# Nanobody substitutions against a Terriglobus acetyltransferase

The target is an acetyltransferase (GNAT) family protein from Terriglobus.

Target sequence: MIIRPVEDDDIVPMVKIRAVEWGDEAYWLNRITAYRDGRVSPQFGLPERALFVAVEDDSIVGFVAGNKTTRHNCQGELEWLNVAANKRGRGIADQLIARMGAWFVEQGAGRICVNAAVDNVAARRVYSRCGAEPMNDHWMIWADARRIAPPPSM

Starting nanobody, numbered sequentially rather than by an antibody scheme: QVQLQESGGGLVQAGGSLRLSCAASGRTDDIYRVGWFRQAPGKEREFVAAVYWGDGSTYNADSVKGRFTISRDNAKNTVSLQMNSLKPEDTAVYYCAARLSEGKITTGYTYWGQGTQVTVSS

This is the structural model for those sequences.
């Protein structure tokens, strides 16, 4: 499995993964494309952004997106994280989060926020495992992007 | 701690237009998405349209696609629903709702207005 920056041909597979949990493919095609192209941003979002894909056997199995921000006195926001349903439980999410964390460090972003409601127990567990702490019922935070890394292989 | 107040409902002839407004107050910086829902007598509440609070991206239900346009004005903390080519089937109480987190477009709305009546006569 490799993690790399998004390419144009990755967008449709990413949309299919996203839409399984989050809804309409046509909607997500438009929104992900507009976000990547810099035509739209989340509230308080800054232009700097990155999207990374996880690739296994020439197939997209997950992705992560994030941007610089001023939200919640943070410098980065993890926007989207998705792993294909049949590939969950294998640490793919953790590796995607770590790759995004490295990008935030490259951008000089120290504090990182992510939107995850308390009733989204699965998402909060993943973010907590990667070092995020609750900020409120809808947001979690990493105080230091440098601490967002997978455990070293031994 | 978000409050929502709808306005702009009323009686209109079929083929006519109405513009609904939803004013948000309280912790509006925490809003992620605002949606419009409607409920006709004896029917389940149904999703109409949604707009992302931050970037203004929109989504419309198939039943209103091409006729209704949702938009936002963050300077006034308002969301509008422009309803054109109205049909008697659009008669309902229309509700504005806010979601403070990412999730499915049509569900998870936790703050609701009291509703505004729209009546479309033949």
């Amino acid at each position: 499995m490799i993690i790399r920056p998004v390419e144009d041909d990755d967008i449709v597979p990413m949309v299919k993964i996203r839409a399984v949990e989050w809804g309409d493919e046509a909607y997500w095609l438009n929104r992900i494309t507009a976000y990547r192209d810099g035509r739209v941003s989340p509230q308080f979002g800054l232009p700097e952004r990155a999207l990374f894909v996880a690739v296994e056997d020439d197939s997209i199995v997950g992705f992560v997106a994030g941007n610089k921000t001023t939200r919640h006195n943070c410098q980065g926001e993890l926007e989207w994280l998705n792993v294909a349903a049949n590939k969950r439980g294998r640490g793919i999410a953790d590796q995607l989060i770590a790759r995004m964390g490295a990008w935030f460090v490259e951008q000089g972003a120290g504090r990182i926020c992510v939107n995850a409601a308390v009733d989204n127990v699965a998402a909060r567990r993943v973010y907590s495992r990667c070092g995020a702490e609750p900020m409120n019922d809808h947001w979690m935070i990493w105080a230091d992007a440098r601490r967002i890394a997978p455990p070293p292989s031994m | 701690q978000v409050q929502l107040q709808e306005s702009g409902g009323g009686l209109v002839q079929a083929g006519g237009s109405l513009r609904l407004s939803c004013a948000a107050s309280g912790r509006t910086d925490d809003i992620y998405r605002v949606g419009w829902f409607r409920q006709a007598p004896g029917k389940e509440r149904e999703f109409v349209a949604a707009v992302y609070w931050g970037d203004g991206s929109t989504y419309n239900a198939d039943s209103v696609k091409g006729r209704f346009t949702i938009s936002r004005d963050n300077a006034k903390n308002t969301v509008s629903l422009q309803m054109n080519s109205l049909k008697p089937e659009d008669t309902a109480v229309y509700y504005c709702a806010a979601r403070l987190s990412e999730g499915k477009i049509t569900t998870g709305y936790t703050y609701w207005g009291q509703g505004t009546q729209v009546t479309v006569s033949s």

All structures are computed models of the target with its binder, and all binding outcomes are predictions, not measurements.

## Trial 1: Y59L and G103L

Y59L alters the binder's CDR2 and G103L its CDR3. The starting design has no reliable placement on the target, so neither original residue has assignable contacts. The variant ranks lower and is set aside. Its placement is just as uncertain, leaving no structural explanation for the decline.

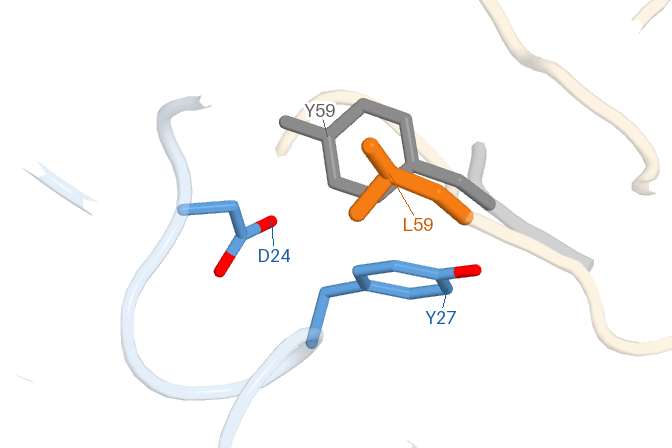
Y59L near target Asp24 and Tyr27, with the old side chain in gray, the new one in orange and target residues in blue. Only one of the repeated predictions is pictured each time, with dashes for its possible hydrogen bonds; a bond that most other predictions lack is treated as absent in the text.

## Trial 2: D29F and G103D

D29F replaces an acid in CDR1 with an aromatic ring, and G103D adds an acid to CDR3; the original residues again have no known partners. Predicted affinity decreases, so the starting design is kept. The model still cannot settle on a binding position, and the two effects cannot be separated.

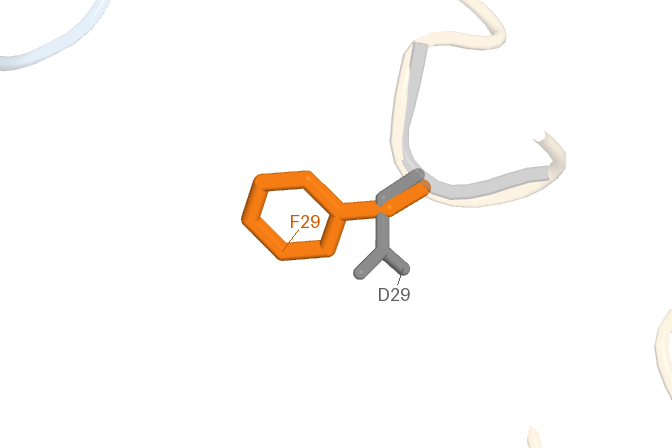
D29F, with the old binder superposed on the new pose and no target residue near enough to draw.

## Trial 3: Y52R

Y52R exchanges a CDR2 tyrosine, which has no defined contacts, for a long, positively charged side chain. This substitution is predicted to boost binding greatly, and the variant becomes the best design so far.

The nanobody now adopts a defined pose. Binder Arg52 forms a salt bridge with target Glu79 and rests against target Arg31 and Pro42. The salt bridge probably anchors the loop, outweighing any repulsion from Arg31. Arginines can also stack through their flat guanidinium groups, which may make that proximity tolerable.

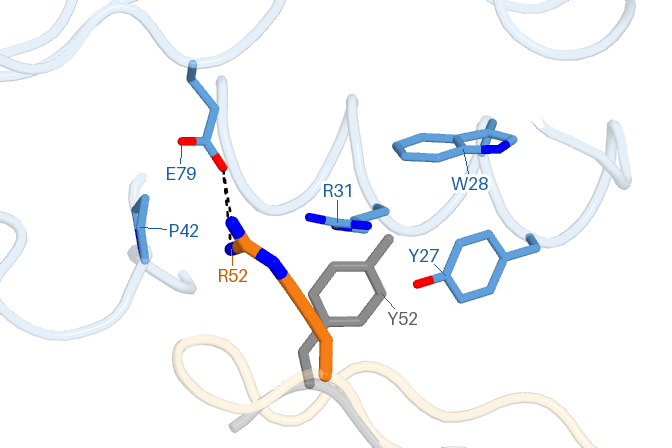
Y52R among target Tyr27, Trp28, Arg31, Pro42 and Glu79.

## Trial 4: W53I

W53I replaces the neighboring CDR2 tryptophan, which hydrogen-bonds to target Gln43. The model finds the variant much less likely to bind, and Trp53 stays. No dependable pose remains. Isoleucine is smaller, branched and without a polar side-chain group, so it may be unable to reproduce the fit of the broad indole ring beside this target loop.

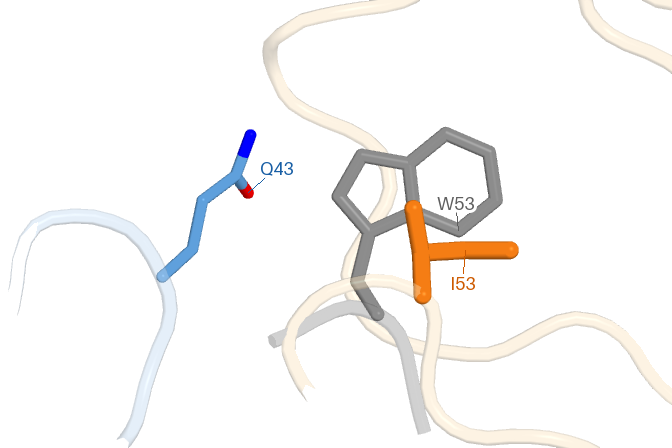
W53I beside target Gln43.

## Trial 5: R33E and L100F

R33E reverses the charge of a CDR1 residue lying near target Arg31. L100F enlarges a CDR3 residue that packs against target His138 and hydrogen-bonds through its backbone to target Asn115. The pair is predicted to be helpful, and both substitutions join Arg52 in the best design so far.

Binder Glu33 only grazes target Tyr27, while Phe100 keeps both of the leucine's contacts. Elsewhere, binder Tyr32 gains packing against target Asn115, and binder Asp29 loses a backbone hydrogen bond to target Arg71. Relief of repulsion near Arg31 is a plausible cause, as is a better fit of the ring against His138, but neither substitution is tested alone.

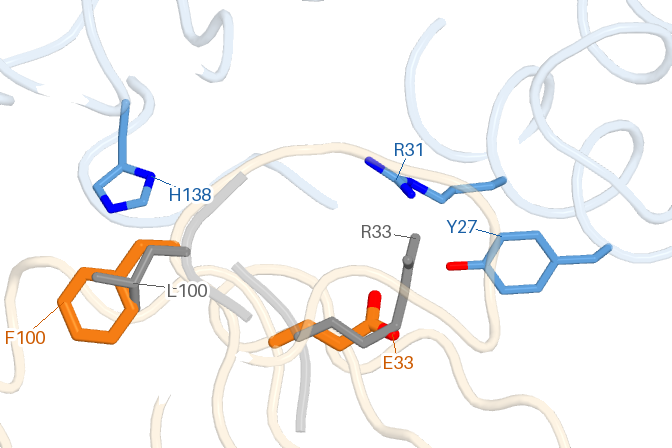
L100F and R33E with target Tyr27, Arg31 and His138.

## Trial 6: E102P and I105M

E102P and I105M both fall in CDR3. Binder Glu102 forms salt bridges with target Arg18 and Arg31, lies against Trp22 and makes a backbone hydrogen bond to Asn115. Binder Ile105 packs against target Tyr27. Predicted affinity decreases sharply, and neither substitution is kept.

The model can no longer place the binder with confidence. Losing an acid between target arginines seems the likelier cause, and proline also restricts the backbone, although Met105 may contribute.

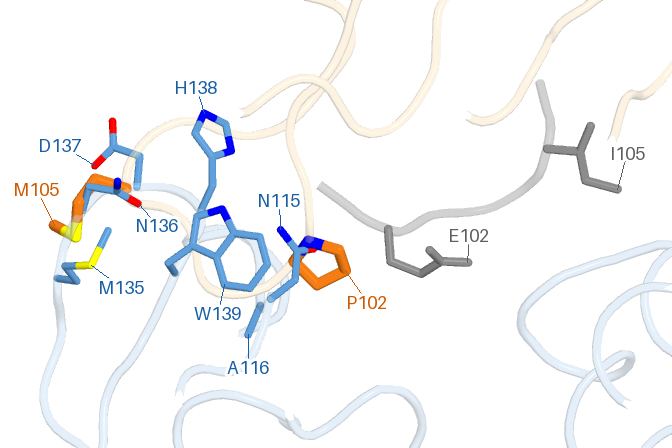
E102P and I105M, superposed on the earlier design's pose, with target Asn115, Ala116 and Met135 through Trp139.

## Trial 7: D30S, D55Y and G103V

D30S, D55Y and G103V alter one residue in each CDR. Binder Asp30 and Gly103 only brush target His72 and Trp22, respectively. Binder Asp55 is more engaged: it forms a salt bridge with target Arg31, packs against Val40 and shares a backbone-to-backbone hydrogen bond with Ser41.

The variant ranks far lower and is discarded. Its binding position is unresolved. Tyrosine cannot balance the charge of Arg31, a plausible cause, but valine may also distort a CDR3 conformation that depends on glycine.

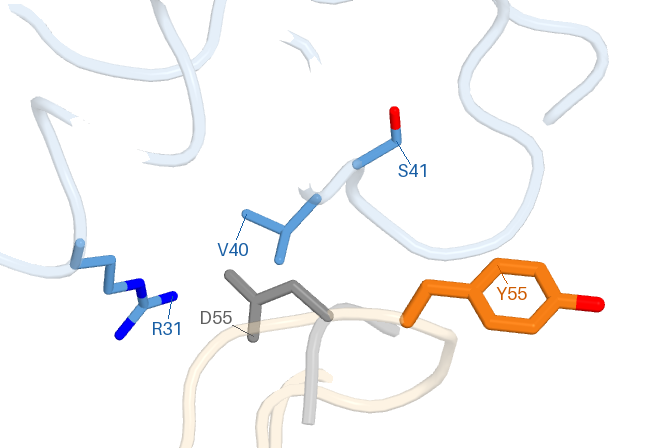
D55Y near target Arg31, Val40 and Ser41.

## Trial 8: E33M, G54Y and D55T

E33M removes a CDR1 acid that lightly touches target Tyr27. In CDR2, G54Y adds bulk where glycine skims target Ser41, Pro42 and Gln43, and D55T replaces a salt-bridge partner of target Arg31. Together they are predicted to diminish binding severely, leaving the trial 5 design in place.

No clear pose emerges. Threonine is close to aspartate in size but uncharged, consistent with a need for an acid at position 55. Crowding by Tyr54 or loss of the Glu33 charge could matter as well.

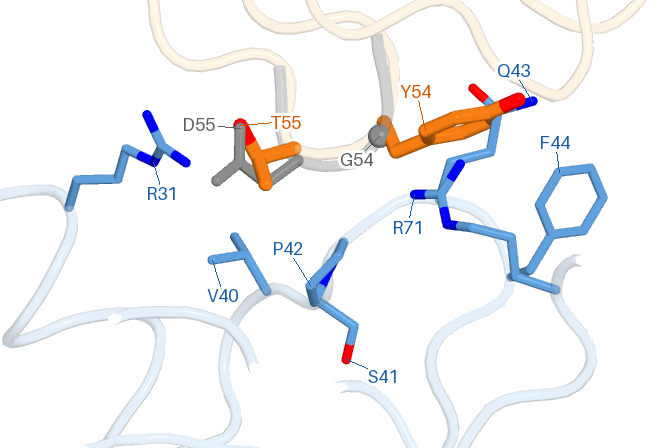
G54Y and D55T, overlaid on the earlier design's pose, with target Arg31, Val40 through Phe44, and Arg71.

## Trial 9: R99Q, F100S and G103S

R99Q, F100S and G103S put neutral polar residues into CDR3. Binder Arg99 has no persistent target contact, Phe100 engages target Asn115 and His138, and Gly103 sits at the edge of target Trp22. This combination is predicted to be very harmful and is not retained.

The complex loses its defined arrangement. Serine at position 100 offers His138 much less packing surface than leucine or phenylalanine, and the other substitutions might reshape the loop.

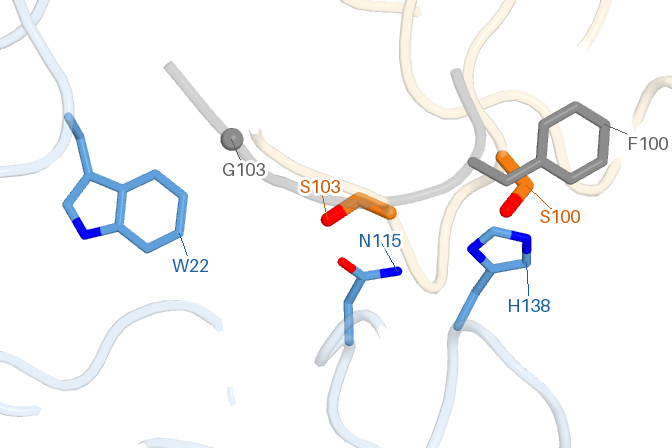
F100S and G103S, superposed on the earlier design's pose, with target Trp22, Asn115 and His138.

## Trial 10: G54L, S57T and G103R

G54L and G103R add side chains to binder glycines that lightly contact the target's Ser41–Gln43 loop and Trp22, respectively. S57T adds a methyl group to a CDR2 serine lying against target Tyr27 and Arg31. By the model, the variant is far less likely to bind, so the best design so far is unchanged.

Its placement is unreliable. All three residues grow, suggesting limited room or a need for glycine's backbone freedom, but no single substitution can be blamed.

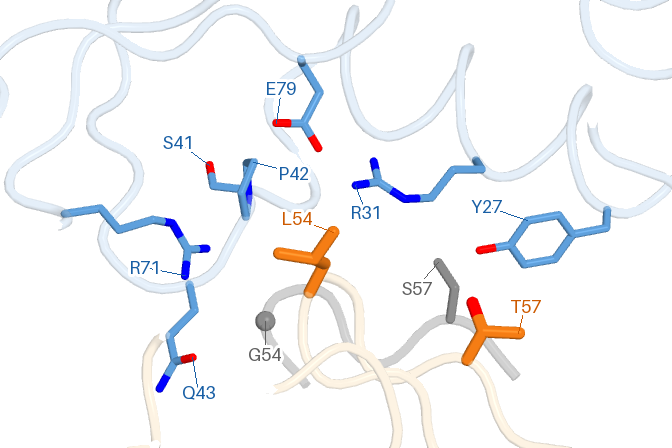
G54L and S57T with target Tyr27, Arg31, Ser41, Pro42, Gln43, Arg71 and Glu79.

## Trial 11: D55I and E102F

D55I and E102F make two binder acids hydrophobic. Both form salt bridges with target Arg31, and Glu102 also pairs with target Arg18. Predicted affinity decreases steeply, and the acids stay.

The model finds no convincing pose. Although Asp55 touches target Val40 and Glu102 touches target Trp22, extra hydrophobic surface apparently cannot make up for leaving the arginines without these countercharges.

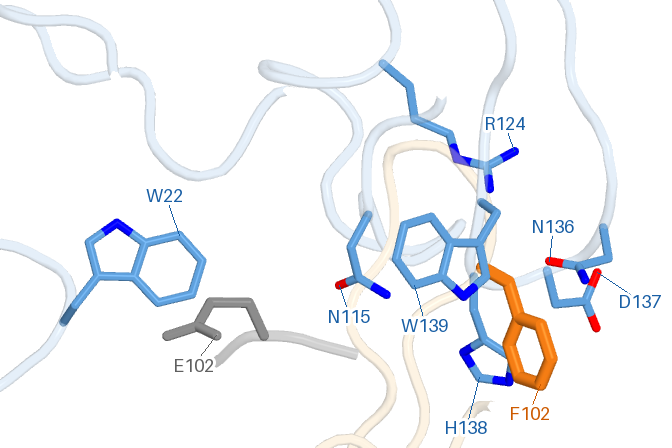
E102F, overlaid on the earlier design's pose, with target Trp22, Asn115, Arg124 and Asn136 through Trp139.

## Trial 12: W53Q and F100H

W53Q replaces the binder tryptophan that now both packs against and hydrogen-bonds to target Gln43. F100H places a smaller, more polar ring at the position contacting target Asn115 and His138. The variant ranks much lower and is dropped.

The binder shifts on the target. Its Gln53 meets target Pro42 and makes a backbone-to-backbone hydrogen bond with Gln43, while His100 preserves the phenylalanine's contacts. Binder Asp29 trades packing on target Phe44 for hydrogen bonds with Arg71 and His72. However, target Arg31 loses both its packing with binder Arg52 and its salt bridge with binder Asp55. The new bonds seem a poor exchange, and Trp53 may help hold CDR2 in register.

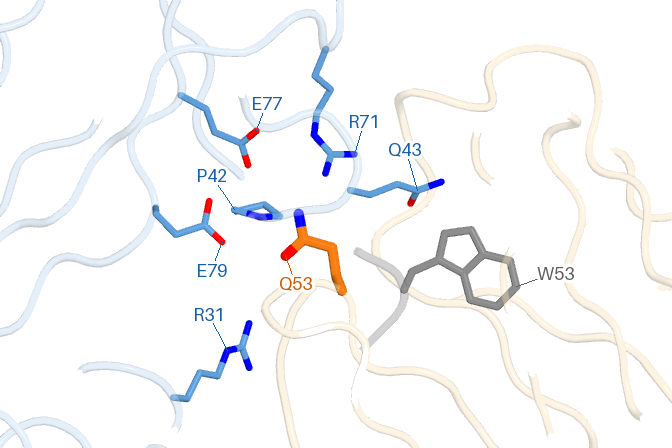
W53Q with target Arg31, Pro42, Gln43, Arg71, Glu77 and Glu79.

## Trial 13: D29T and Y32E

D29T and Y32E alter CDR1, where Asp29 rests on target Phe44 and Tyr32 on target Asn115 and Trp139. The pair is predicted to diminish binding markedly and is not carried forward.

The pose shifts again. Binder Thr29 keeps the Phe44 contact and adds a backbone hydrogen bond to target Gln43. Binder Glu32 contacts target Pro42, hydrogen-bonds to the Gln43 backbone and forms a salt bridge with Arg71, but lies near the like-charged Glu77. New hydrogen bonds link binder Glu33 to target Tyr27, and binder Arg52 and Asp55 to the backbone of target Ser41.

Meanwhile, binder Trp53 loses its hydrogen bond to Gln43, and Asp55 loses its Arg31 salt bridge and its backbone-to-backbone bond with Ser41. Giving up that salt bridge and the tyrosine's packing probably outweighs the gains.

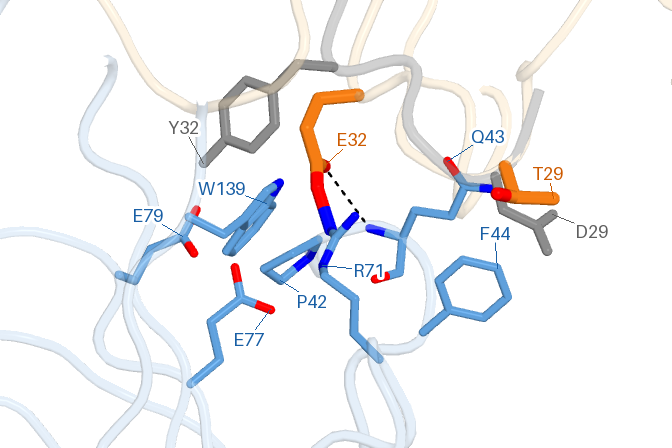
Y32E and D29T with target Pro42, Gln43, Phe44, Arg71, Glu77, Glu79 and Trp139.

## Trial 14: D29Q, D55L and E102Y

D29Q, D55L and E102Y neutralize an acid in each CDR. Binder Asp29 contacts target Phe44, while Asp55 and Glu102 both pair with target Arg31. The set is predicted to be strongly harmful, and the trial 5 design stands.

No reliable pose is found. As in trial 11, the loss of both acidic partners of Arg31 is the probable cause, and tyrosine's hydroxyl appears unable to stand in for a carboxylate.

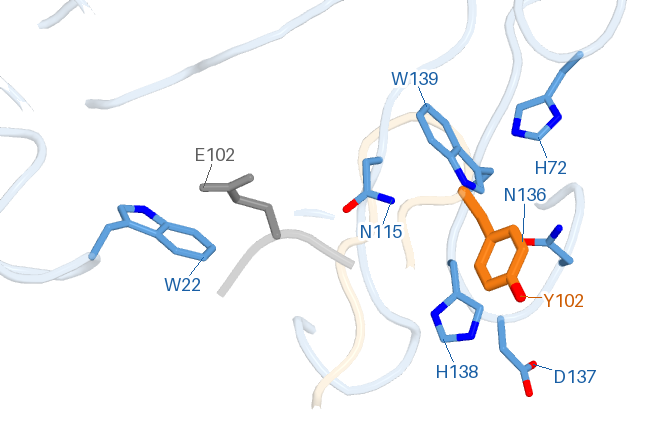
E102Y, superposed on the earlier design's pose, with target Trp22, His72, Asn115 and Asn136 through Trp139.

## Trial 15: D29S, D30Q and Y59R

D29S and D30Q remove CDR1 acids, the first packed against target Phe44 and the second just reaching target His72. Y59R replaces a CDR2 tyrosine that lies against target Asp24 and Tyr27. Predicted affinity increases, and all three substitutions enter the best design so far.

Binder Ser29 only grazes target Gln43 and Phe44, and Gln30 remains marginal at His72. Binder Arg59 packs against target Tyr27. Binder Trp53 loses its hydrogen bond to Gln43, so that bond appears dispensable. The contacts do not readily explain the gain. Arginine may interact favorably with the Tyr27 ring or be attracted to Asp24, though no salt bridge is seen.

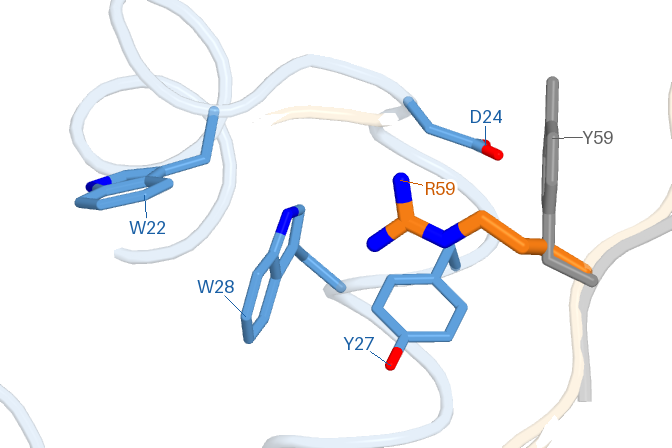
Y59R near target Trp22, Asp24, Tyr27 and Trp28.

## Trial 16: R52K and G103L

R52K keeps the positive charge of the binder residue that pairs with target Glu79 and packs against target Arg31. G103L enlarges the CDR3 glycine beside target Trp22. The variant is much less likely to bind, according to the model, and is set aside.

Its pose is undefined. Lysine lacks arginine's reach and flat guanidinium group, so charge alone may be insufficient. However, every variant that replaces Gly103 ranks lower, and the leucine could equally be responsible.

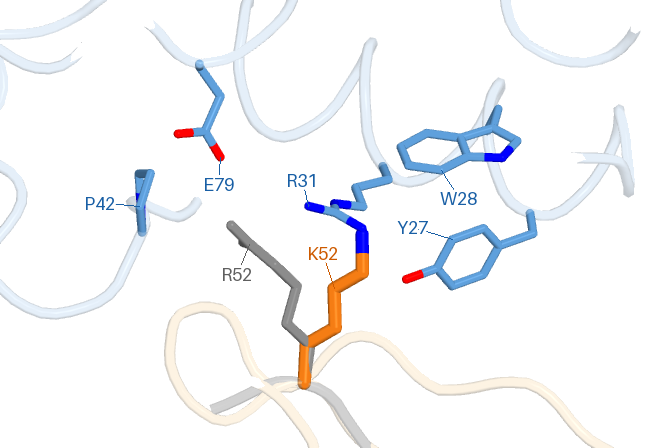
R52K, overlaid on the earlier design's pose, with target Tyr27, Trp28, Arg31, Pro42 and Glu79.

## Trial 17: R59Y

R59Y restores the original tyrosine in place of the binder arginine lying against target Tyr27, while keeping Ser29 and Gln30. The variant ranks far lower, and Arg59 is retained.

Binder Tyr59 again contacts target Asp24 and Tyr27, and binder Ile105 regains packing on Tyr27, but binder Trp53 no longer packs against target Gln43. This single substitution shows that the model prefers arginine in this background and suggests that Y59R contributes to the gain in trial 15. The contacts leave the reason unclear; positive charge near Asp24 and better seating of CDR2 are both possible.

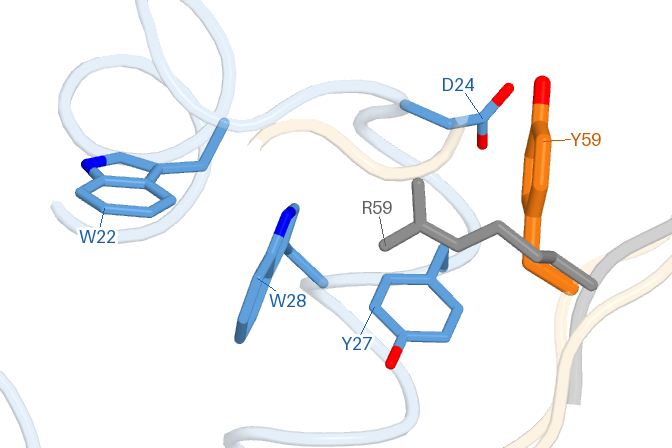
R59Y near target Trp22, Asp24, Tyr27 and Trp28.

## Final design and the target's preferences

The best design overall comes from trial 15 and carries D29S, D30Q, R33E, Y52R, Y59R and L100F. It ranks far higher than the start, and its predicted interface is moderately confident.

Final sequence: QVQLQESGGGLVQAGGSLRLSCAASGRTSQIYEVGWFRQAPGKEREFVAAVRWGDGSTRNADSVKGRFTISRDNAKNTVSLQMNSLKPEDTAVYYCAARFSEGKITTGYTYWGQGTQVTVSS

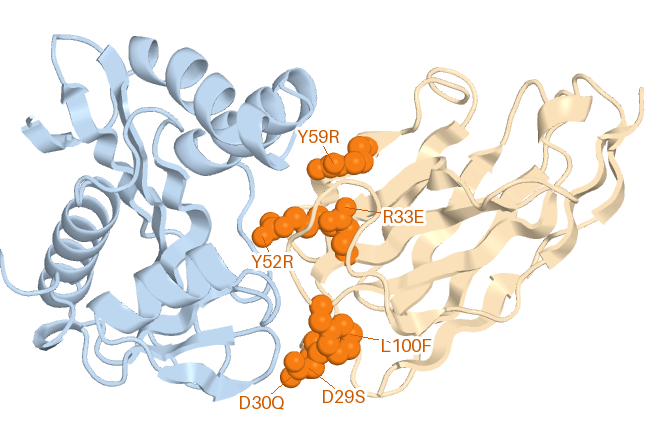
The final complex, with the target in pale blue, the binder in pale orange and side chains that differ from the start as orange spheres.

The predictions favor a binder whose CDR2 and CDR3 match the charges of target Arg31 and Glu79. Arginine at binder position 52 pairs with Glu79, and acids at 55 and 102 pair with Arg31, with Glu102 also packing against target Trp22 and Trp28. Single substitutions support Arg52, Trp53 against target Gln43, and Arg59 against target Tyr27. The case for the two acids rests on combined substitutions.

Around these positions, the modeled interface uses binder Tyr32 against target Asn115, a small Ser57 against target Tyr27 and Arg31, and a bulky hydrophobic Phe100 against target His138. Binder Ser101 packs against target Ala117 and hydrogen-bonds to His138. Backbone hydrogen bonds tie binder positions 100 and 102 to target Asn115, and position 55 to target Ser41.

The predictions argue against neutralizing binder Asp55 or Glu102, shrinking Trp53, or accepting new hydrogen bonds at the cost of an Arg31 salt bridge. More tentatively, since these changes never occur alone, they disfavor a positive charge at position 33, an acid at 32, and any replacement of Gly54 or Gly103.